Scientist: The target is a histidine kinase from Flavobacteriaceae, possibly a single domain: MEGLDLSNVKILIVEDNKINQMITKKILNKMNLYCDVVDNGEAAVEIVKEVTYDIVLMDIHMPGISGLEATKIIRTFDKELTIFALTAVTLEDKMHEFGDAGFDDIISKPFKQDDFEDKLHAALSGEKIISSFFS

The starting nanobody, numbered sequentially like the target, is: QVQLQESGGGLVQAGGSLRLSCKASGITENIDSTTWYRQAPGKERELVALISGNGTRFTVDSVKGRFTISRDNVQNTVYLEMNNLKPEDTAVYYCNALDRVTLDLYWGQGTQVTVSS

This is the structural model for those sequences.
């Protein structure tokens, strides 16, 4: 996978907390990954209709519609978009619920760059390693 | 534990109306969102409508303007009002509900809706 070019990867961050937005954005910037940011689930549903993203980082807990609700809605019109759940809670026994909602993987907050980088590279390379994590 | 019970299905002629109910019982204080799905024979289950804990409502385009989701917090019941029914709406309708604290997902048993031409 050494030849994977990340310079054209489009990432969407869905996060209502400005400090968390900044932290996530800084980690992505260190990886030379550019991102758009929206601060609620309703906006996420609308922007993915307008812009083709490679990956969405979806915070679970937001006012208004939650990240789970937003993901369920997105899956009514886009089954291929890669969507990672961002959660502060370790929920190994809830992985089936996240998969049923339409998430491809779970990333714990605060996330470590190396762990996120591994998950990102697996998803962008076309490897379906994420499915084993949810099984 | 939460139990969900769907009701209100049945046979109706095209153009008719039905109201489905999804009643939640048990420890319901943390139930947040409720979603209606449907599954026709030989097809995948599909989301039809969703109501969030704060009352935000969503319906898919194929039923927009015909189906309305609502919640009665006193009865712990979510409704799906289905108007101008079409044969294409024939399916088993399921509700599910999410506990926002535990992230447990609960399913009802389903109720059959049959729309005759």
């Amino acid at each position: 996978m050494e030849g994977l070019d990340l310079s054209n990867v489009k990432i969407l961050i869905v996060e209502d907390n400005k400090i968390n937005q900044m932290i996530t954005k800084k980690i992505l910037n260190k990886m030379n990954l550019y991102c758009d940011v929206v601060d609620n689930g309703e906006a996420a549903v609308e922007i993915v209709k307008e812009v083709t993203y490679d990956i969405v980082l979806m915070d679970i807990h937001m006012p208004g519609i939650s990240g789970l609700e937003a993901t369920k809605i997105i899956r009514t019109f886009d089954k291929e978009l890669t969507i990672f759940a961002l959660t502060a809670v370790t929920l190994e026994d809830k992985m089936h619920e996240f998969g049923d909602a339409g998430f491809d993987d779970i990333i714990s907050k605060p996330f470590k760059q190396d762990d996120f980088e591994d998950k990102l590279h697996a998803a962008l390379s076309g490897e379906k390693i994420i499915s084993s994590f949810f099984s | 534990q939460v139990q969900l019970q769907e009701s209100g299905g049945g046979l109706v002629q095209a153009g008719g109306s039905l109201r489905l109910s999804c009643k939640a019982s048990g420890i319901t204080e943390n139930i947040d969102s409720t979603t209606w799905y449907r599954q026709a024979p030989g097809k995948e289950r599909e989301l039809v409508a969703l109501i969030s804990g704060n009352g935000t409502r969503f319906t898919v385009d194929s039923v927009k303007g015909r189906f309305t989701i609502s919640r009665d917090n006193v009865q712990n019941t979510v409704y799906l009002e289905m108007n101008n029914l079409k044969p294409e709406d024939t399916a088993v309708y399921y509700c599910n509900a999410l506990d926002r604290v535990t992230l447990d997902l609960y399913w009802g048993q389903g109720t059959q809706v049959t729309v005759s031409s």

Where do they meet?

Colleague: Nothing here is measured in a lab; structures and effects alike are computed predictions. The site is mostly helical. The binder's framework and CDR2 lie against target Ile65, Glu69, Lys72, Ile73 and Thr76. Its CDR1 hydrogen-bonds to target Glu69, while CDR3 reaches target Leu91, Lys94, Glu97 and Phe98.

Scientist: I'd welcome your opinion on whether S33N/L98I pushes affinity up or down.

Colleague: Down, by prediction. In CDR1, Asn33 keeps serine's hydrogen bond to target Glu69, and in CDR3, Ile98 rests against target Leu68, which leucine only grazes. These contacts don't explain the drop. The start remains the working design.

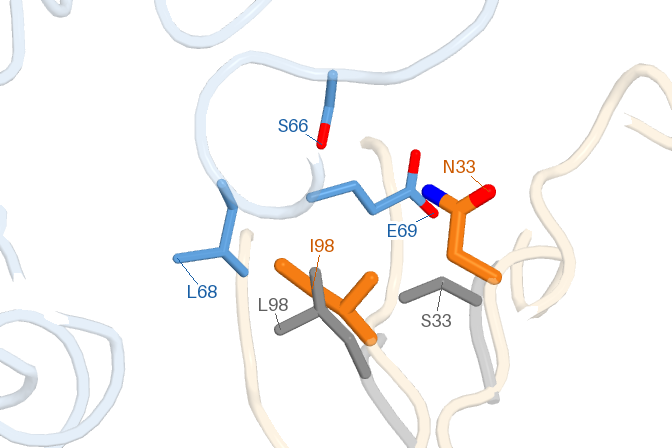
S33N/L98I near target Ser66, Leu68 and Glu69, with old side chains gray, new ones orange and target residues blue. Dashes in these pictures mark polar contacts in a single prediction; some don't hold up in repeat predictions, and the text doesn't count them.

Scientist: Is binding worse or better with T56I/L105W?

Colleague: Neither; it is predicted to be about unchanged. CDR2's Ile56 extends from target Ile65 to Glu42 and Gly64, and CDR3's Trp105 from target Glu97 to Leu68 and Ala101. The extra contact brings no clear benefit, so neither swap stays.

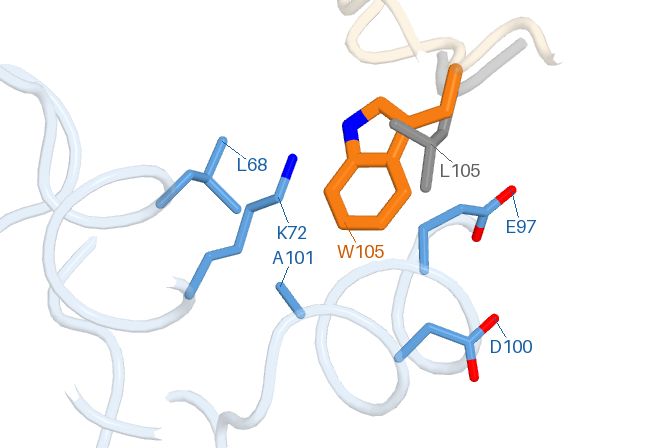
L105W near target Leu68, Glu97 and Ala101.

Scientist: Does L105F strengthen or weaken the complex?

Colleague: Strengthens it, as modelled. Binder Phe105 keeps leucine's contact with target Glu97 and adds Leu68, plausibly covering that nonpolar side chain with its ring. It joins the working design.

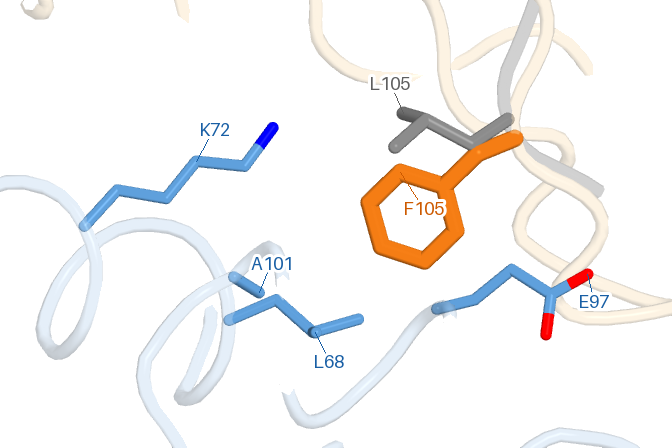
L105F near target Leu68, Lys72 and Glu97.

Scientist: Would you say T56F pushes affinity up or down?

Colleague: Up, in the prediction. Binder Thr56 lies against target Ile65, whereas Phe56 also reaches Glu42. A broad, flat ring may cover this surface better than a short polar side chain. We keep it.

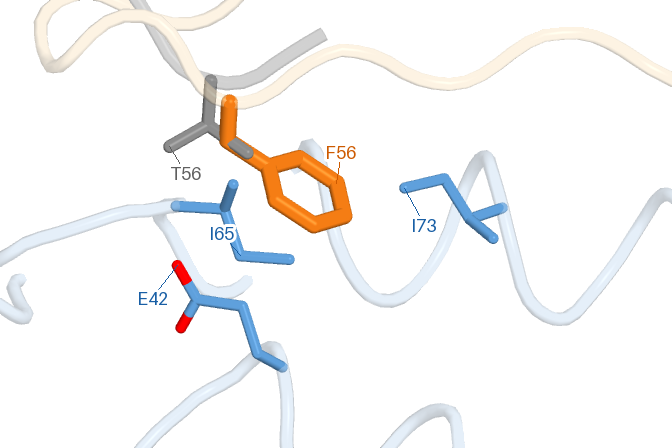
T56F near target Glu42, Ile65 and Ile73.

Scientist: Is binding worse or better with S33Y/T102Q?

Colleague: Predicted to be far worse. Binder Ser33 hydrogen-bonds to target Glu69, and CDR3's Thr102 just brushes target Lys94; after the swaps, the nanobody has no reliable placement. Tyrosine may crowd the site, but this round cannot separate the two changes.

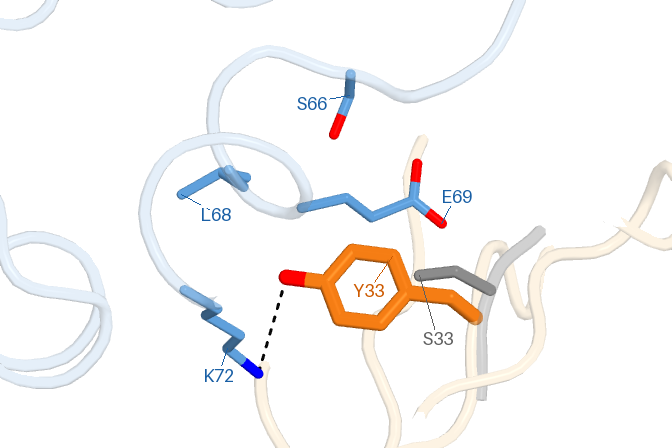
S33Y near target Ser66, Leu68, Glu69 and Lys72.

Scientist: Does D104E strengthen or weaken the complex?

Colleague: Neither, as computed. Both acids make a salt bridge from CDR3 to target Lys94, whose flexibility probably accommodates the extra length. The binder keeps Asp104.

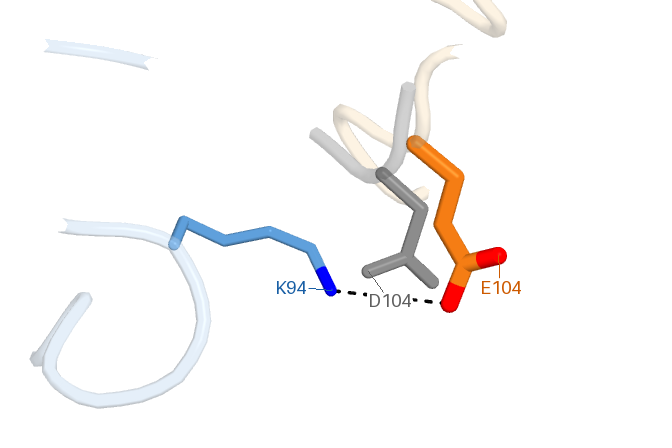
D104E near target Lys94.

Scientist: In your view, does L50Y move affinity up or down?

Colleague: Down, as modelled. CDR2's Leu50 touches target Glu69; tyrosine adds a hydrogen bond to it and reaches target Ile65 and Ile73. Contacts appear elsewhere too, though binder Ser33 loses its packing against that glutamate. The contacts give no clear reason for the decline, and leucine stays.

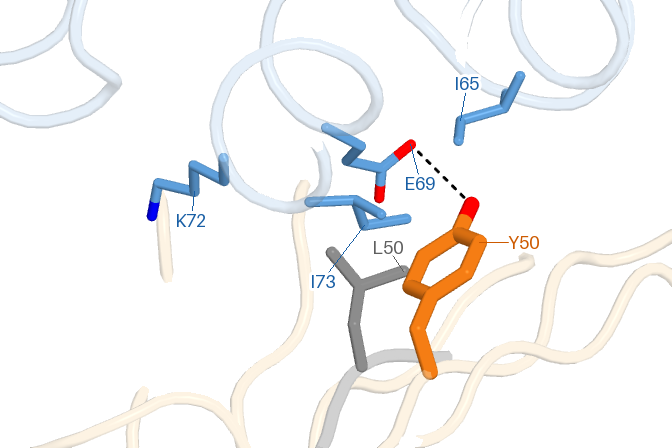
L50Y near target Ile65, Glu69 and Ile73.

Scientist: Is binding worse or better with S33K?

Colleague: Far worse, by prediction, with no dependable bound arrangement. Lysine might seem a natural partner for target Glu69, but it probably cannot fit where the binder's little serine makes its hydrogen bond.

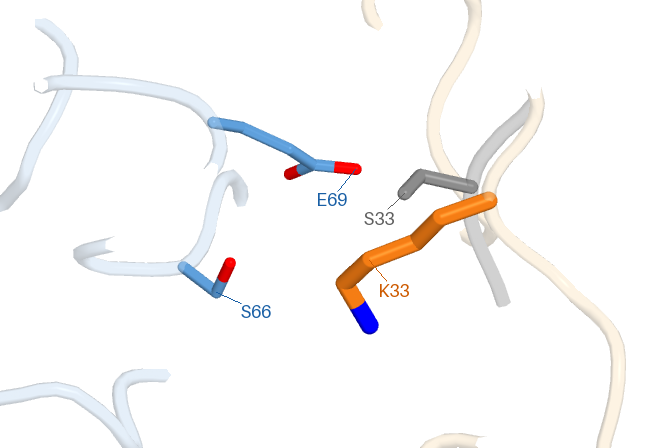
S33K near target Ser66 and Glu69.

Scientist: Does L50T/F105N strengthen or weaken the complex?

Colleague: Strengthens it, in the prediction. Binder position 50 shifts its contact from target Glu69 to Ile73. Binder Asn105 trades the ring's packing against target Leu68, Lys72 and Glu97 for a hydrogen bond to Lys72, and the backbone of binder Arg100 gains one to target His61. Smaller polar residues may let the loops settle against this charged surface, though neither swap earns separate credit. Both enter the working design.

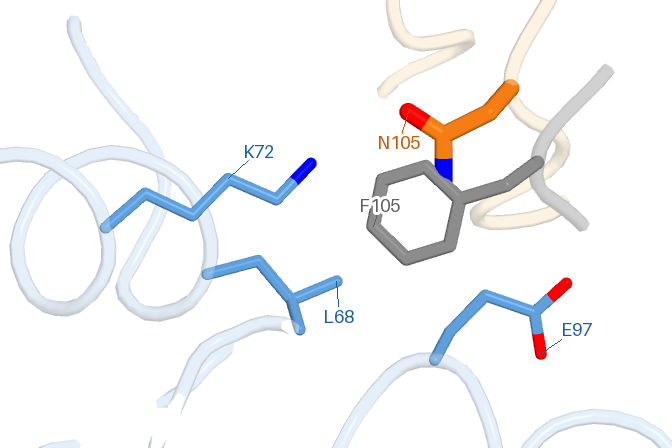
F105N near target Leu68, Lys72 and Glu97.

Scientist: What's your opinion of S52W: affinity up or down?

Colleague: Sharply down, as computed. CDR2's Ser52 only skims target Glu42 and Ile65, yet with tryptophan the complex cannot be modelled convincingly. Light contact need not mean room for a large ring.

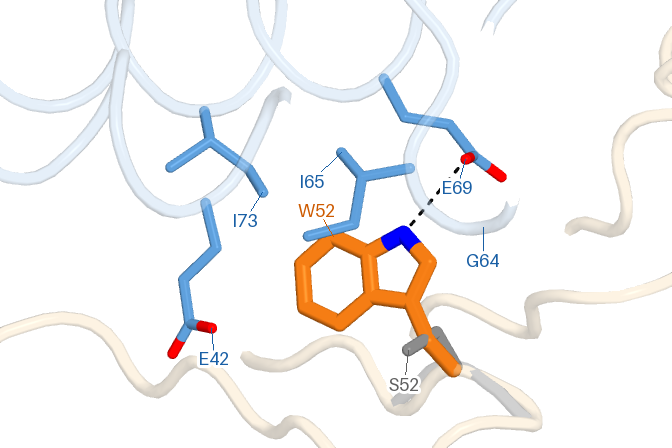
S52W near target Glu42, Gly64 and Ile65.

Scientist: Is binding worse or better with F56L?

Colleague: Expected to be far worse. Binder Phe56 now spans target Glu42, Ile65 and Ile73, and leucine leaves the nanobody's placement uncertain. Ring shape may matter, although threonine and isoleucine both allow a complex in earlier rounds, so the severity may depend on the surrounding swaps.

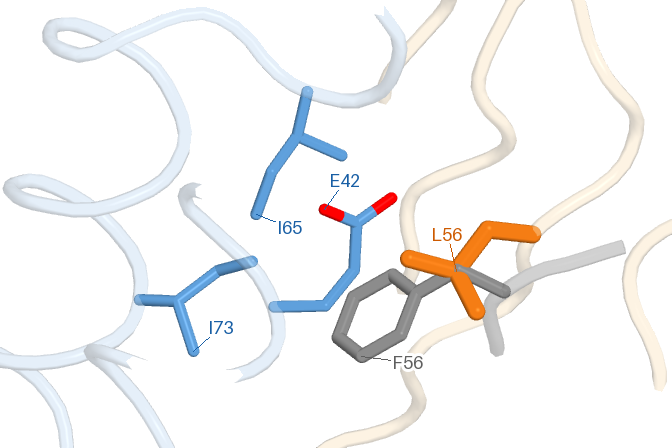
F56L near target Glu42, Ile65 and Ile73.

Scientist: Does F56P strengthen or weaken the complex?

Colleague: Weakens it greatly, by prediction. Proline retains only target Glu42, giving up both isoleucines. Hydrogen bonds from binder Asn54 to target Glu42 and from binder Arg100 to target His61 also go. Besides covering less surface, proline may distort CDR2.

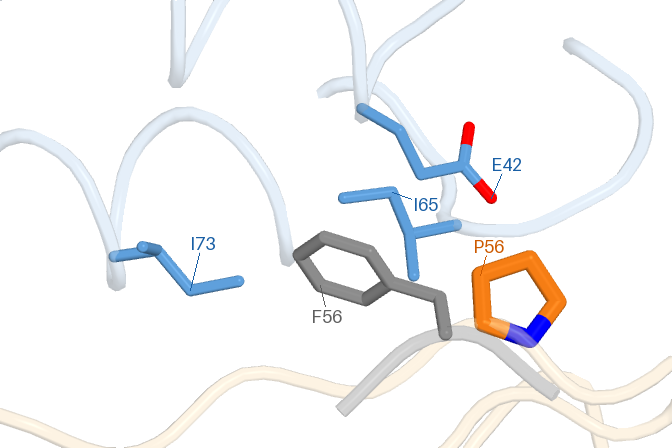
F56P near target Glu42, Ile65 and Ile73.

Scientist: Do you expect S33N/F58W to push affinity up or down?

Colleague: Down, as modelled. Binder Asn33 hydrogen-bonds to the backbone of target Gly64 and Ser66 instead of to Glu69. CDR2's Trp58 keeps target Ile73 but exchanges Phe77 for Thr76. Binder Leu47, Asn54 and Phe56 each lose a contact, suggesting that one or both larger residues shift the fit.

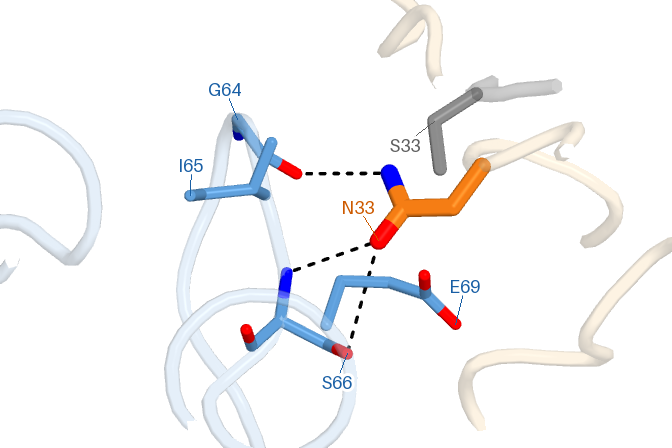
S33N near target Gly64, Ser66 and Glu69.

Scientist: Is binding worse or better with R100P?

Colleague: Neither; the prediction is about the same. This CDR3 position hydrogen-bonds to target His61 through its backbone, and proline preserves that, which may explain the tolerance. Binder Asn105 loses its bond to target Lys72 without evident cost. Arginine stays.

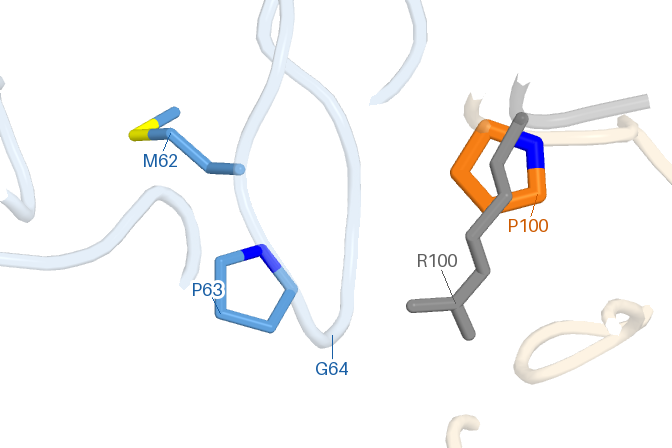
R100P near target Met62, Pro63 and Gly64.

Scientist: Does S52G strengthen or weaken the complex?

Colleague: It does neither, as computed. Glycine still grazes target Ile65, though no longer Glu42. Binder Asp32 gains a hydrogen bond to target Gly64's backbone, perhaps offsetting the one lost between binder Asn105 and target Lys72. The working design is unchanged.

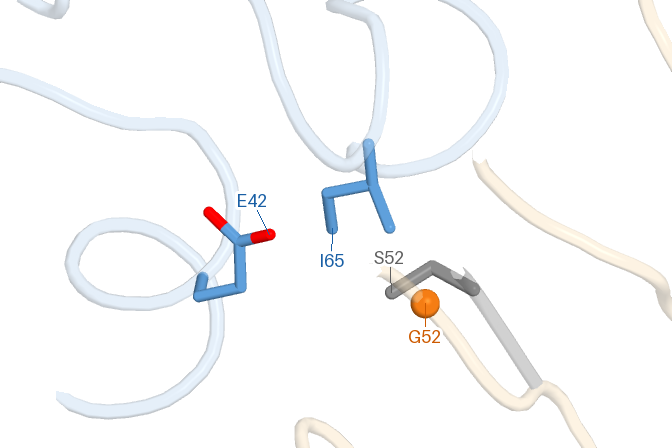
S52G near target Glu42 and Ile65.

Scientist: I'd like your view on whether L103V sends affinity up or down.

Colleague: Down, in the prediction. CDR3's Leu103 nestles among target Ile60, His61, Leu68, Lys94 and Phe98. Valine reaches only Leu68 and Lys94 of those, so it probably underfills a largely hydrophobic pocket.

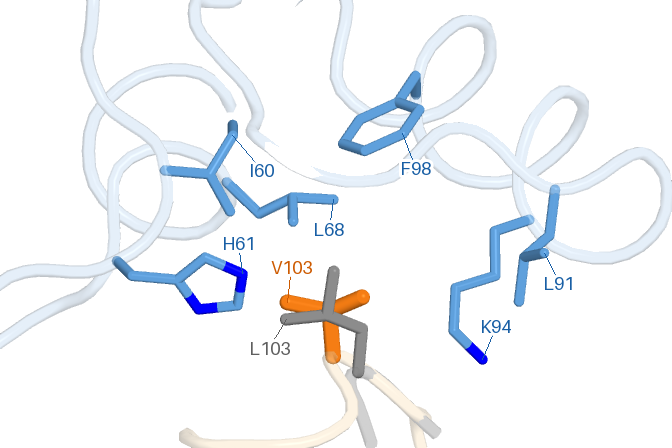
L103V near target Ile60, His61, Leu68, Lys94 and Phe98.

Scientist: Is binding worse or better with F58V?

Colleague: Much worse, as modelled. Binder Phe58 lies against target Ile73 and Phe77, and valine loses the aromatic partner. Binder Leu47, Phe56 and Leu98 also shed contacts, so the ring may help seat the wider interface.

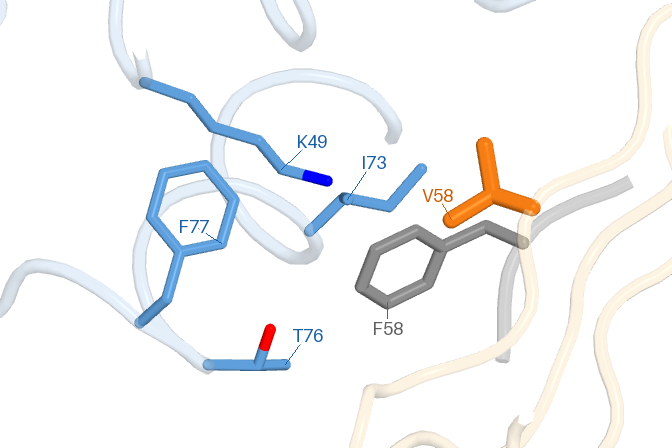
F58V near target Ile73, Thr76 and Phe77.

Scientist: Does F58M/L98R strengthen or weaken the complex?

Colleague: Neither, by prediction. Binder Met58 keeps target Ile73 but loses Phe77. Binder Arg98 retains leucine's contacts with target Leu68 and Glu69 and adds salt bridges to Glu69 and Glu97, while approaching the target's like-charged Lys72. Binder Ser33 and Asn105 lose their hydrogen bonds. Gains and losses may cancel, and neither swap is kept.

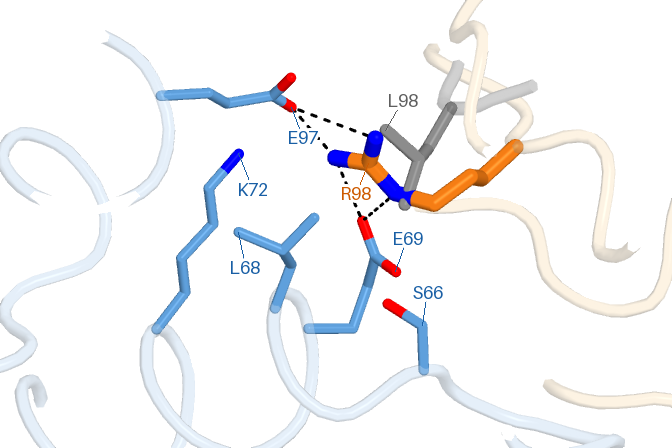
L98R near target Leu68, Glu69, Lys72 and Glu97.

Scientist: Which design comes out best overall?

Colleague: The one carrying L50T/T56F/L105N relative to the start: QVQLQESGGGLVQAGGSLRLSCKASGITENIDSTTWYRQAPGKERELVATISGNGFRFTVDSVKGRFTISRDNVQNTVYLEMNNLKPEDTAVYYCNALDRVTLDNYWGQGTQVTVSS

It is predicted to bind far better than the starting nanobody, with a confidently modelled interface.

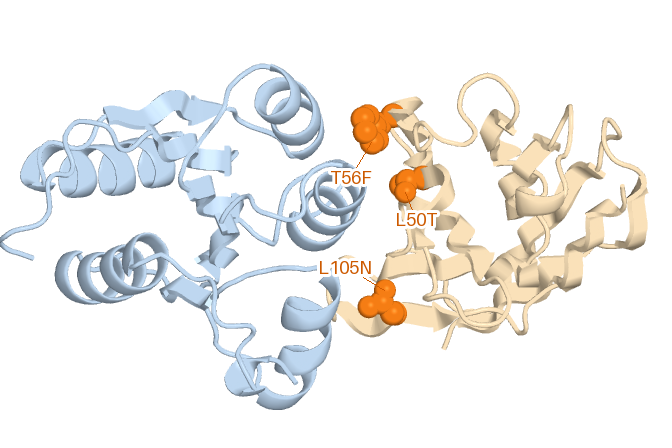
The whole final complex, target pale blue and binder pale orange, with the L50T/T56F/L105N side chains as orange spheres.

Scientist: So what does this target want from a binder?

Colleague: The predictions favor phenylalanines at binder positions 56 and 58, covering target Ile65, Ile73 and Phe77, and a hydrophobic side chain with leucine's reach at 103, in the pocket by target Phe98. They favor a small serine at 33 facing target Glu69, and accept either acid at 104 opposite target Lys94. Binder Thr50 and Asn105 help as a pair, though the asparagine's hydrogen bond seems dispensable.

They argue against tyrosine at binder position 50, tryptophan at 52, lysine and probably other large residues at 33, leucine or proline at 56, and valine at 58 or 103. On this surface, fit appears to matter more than simply adding contacts.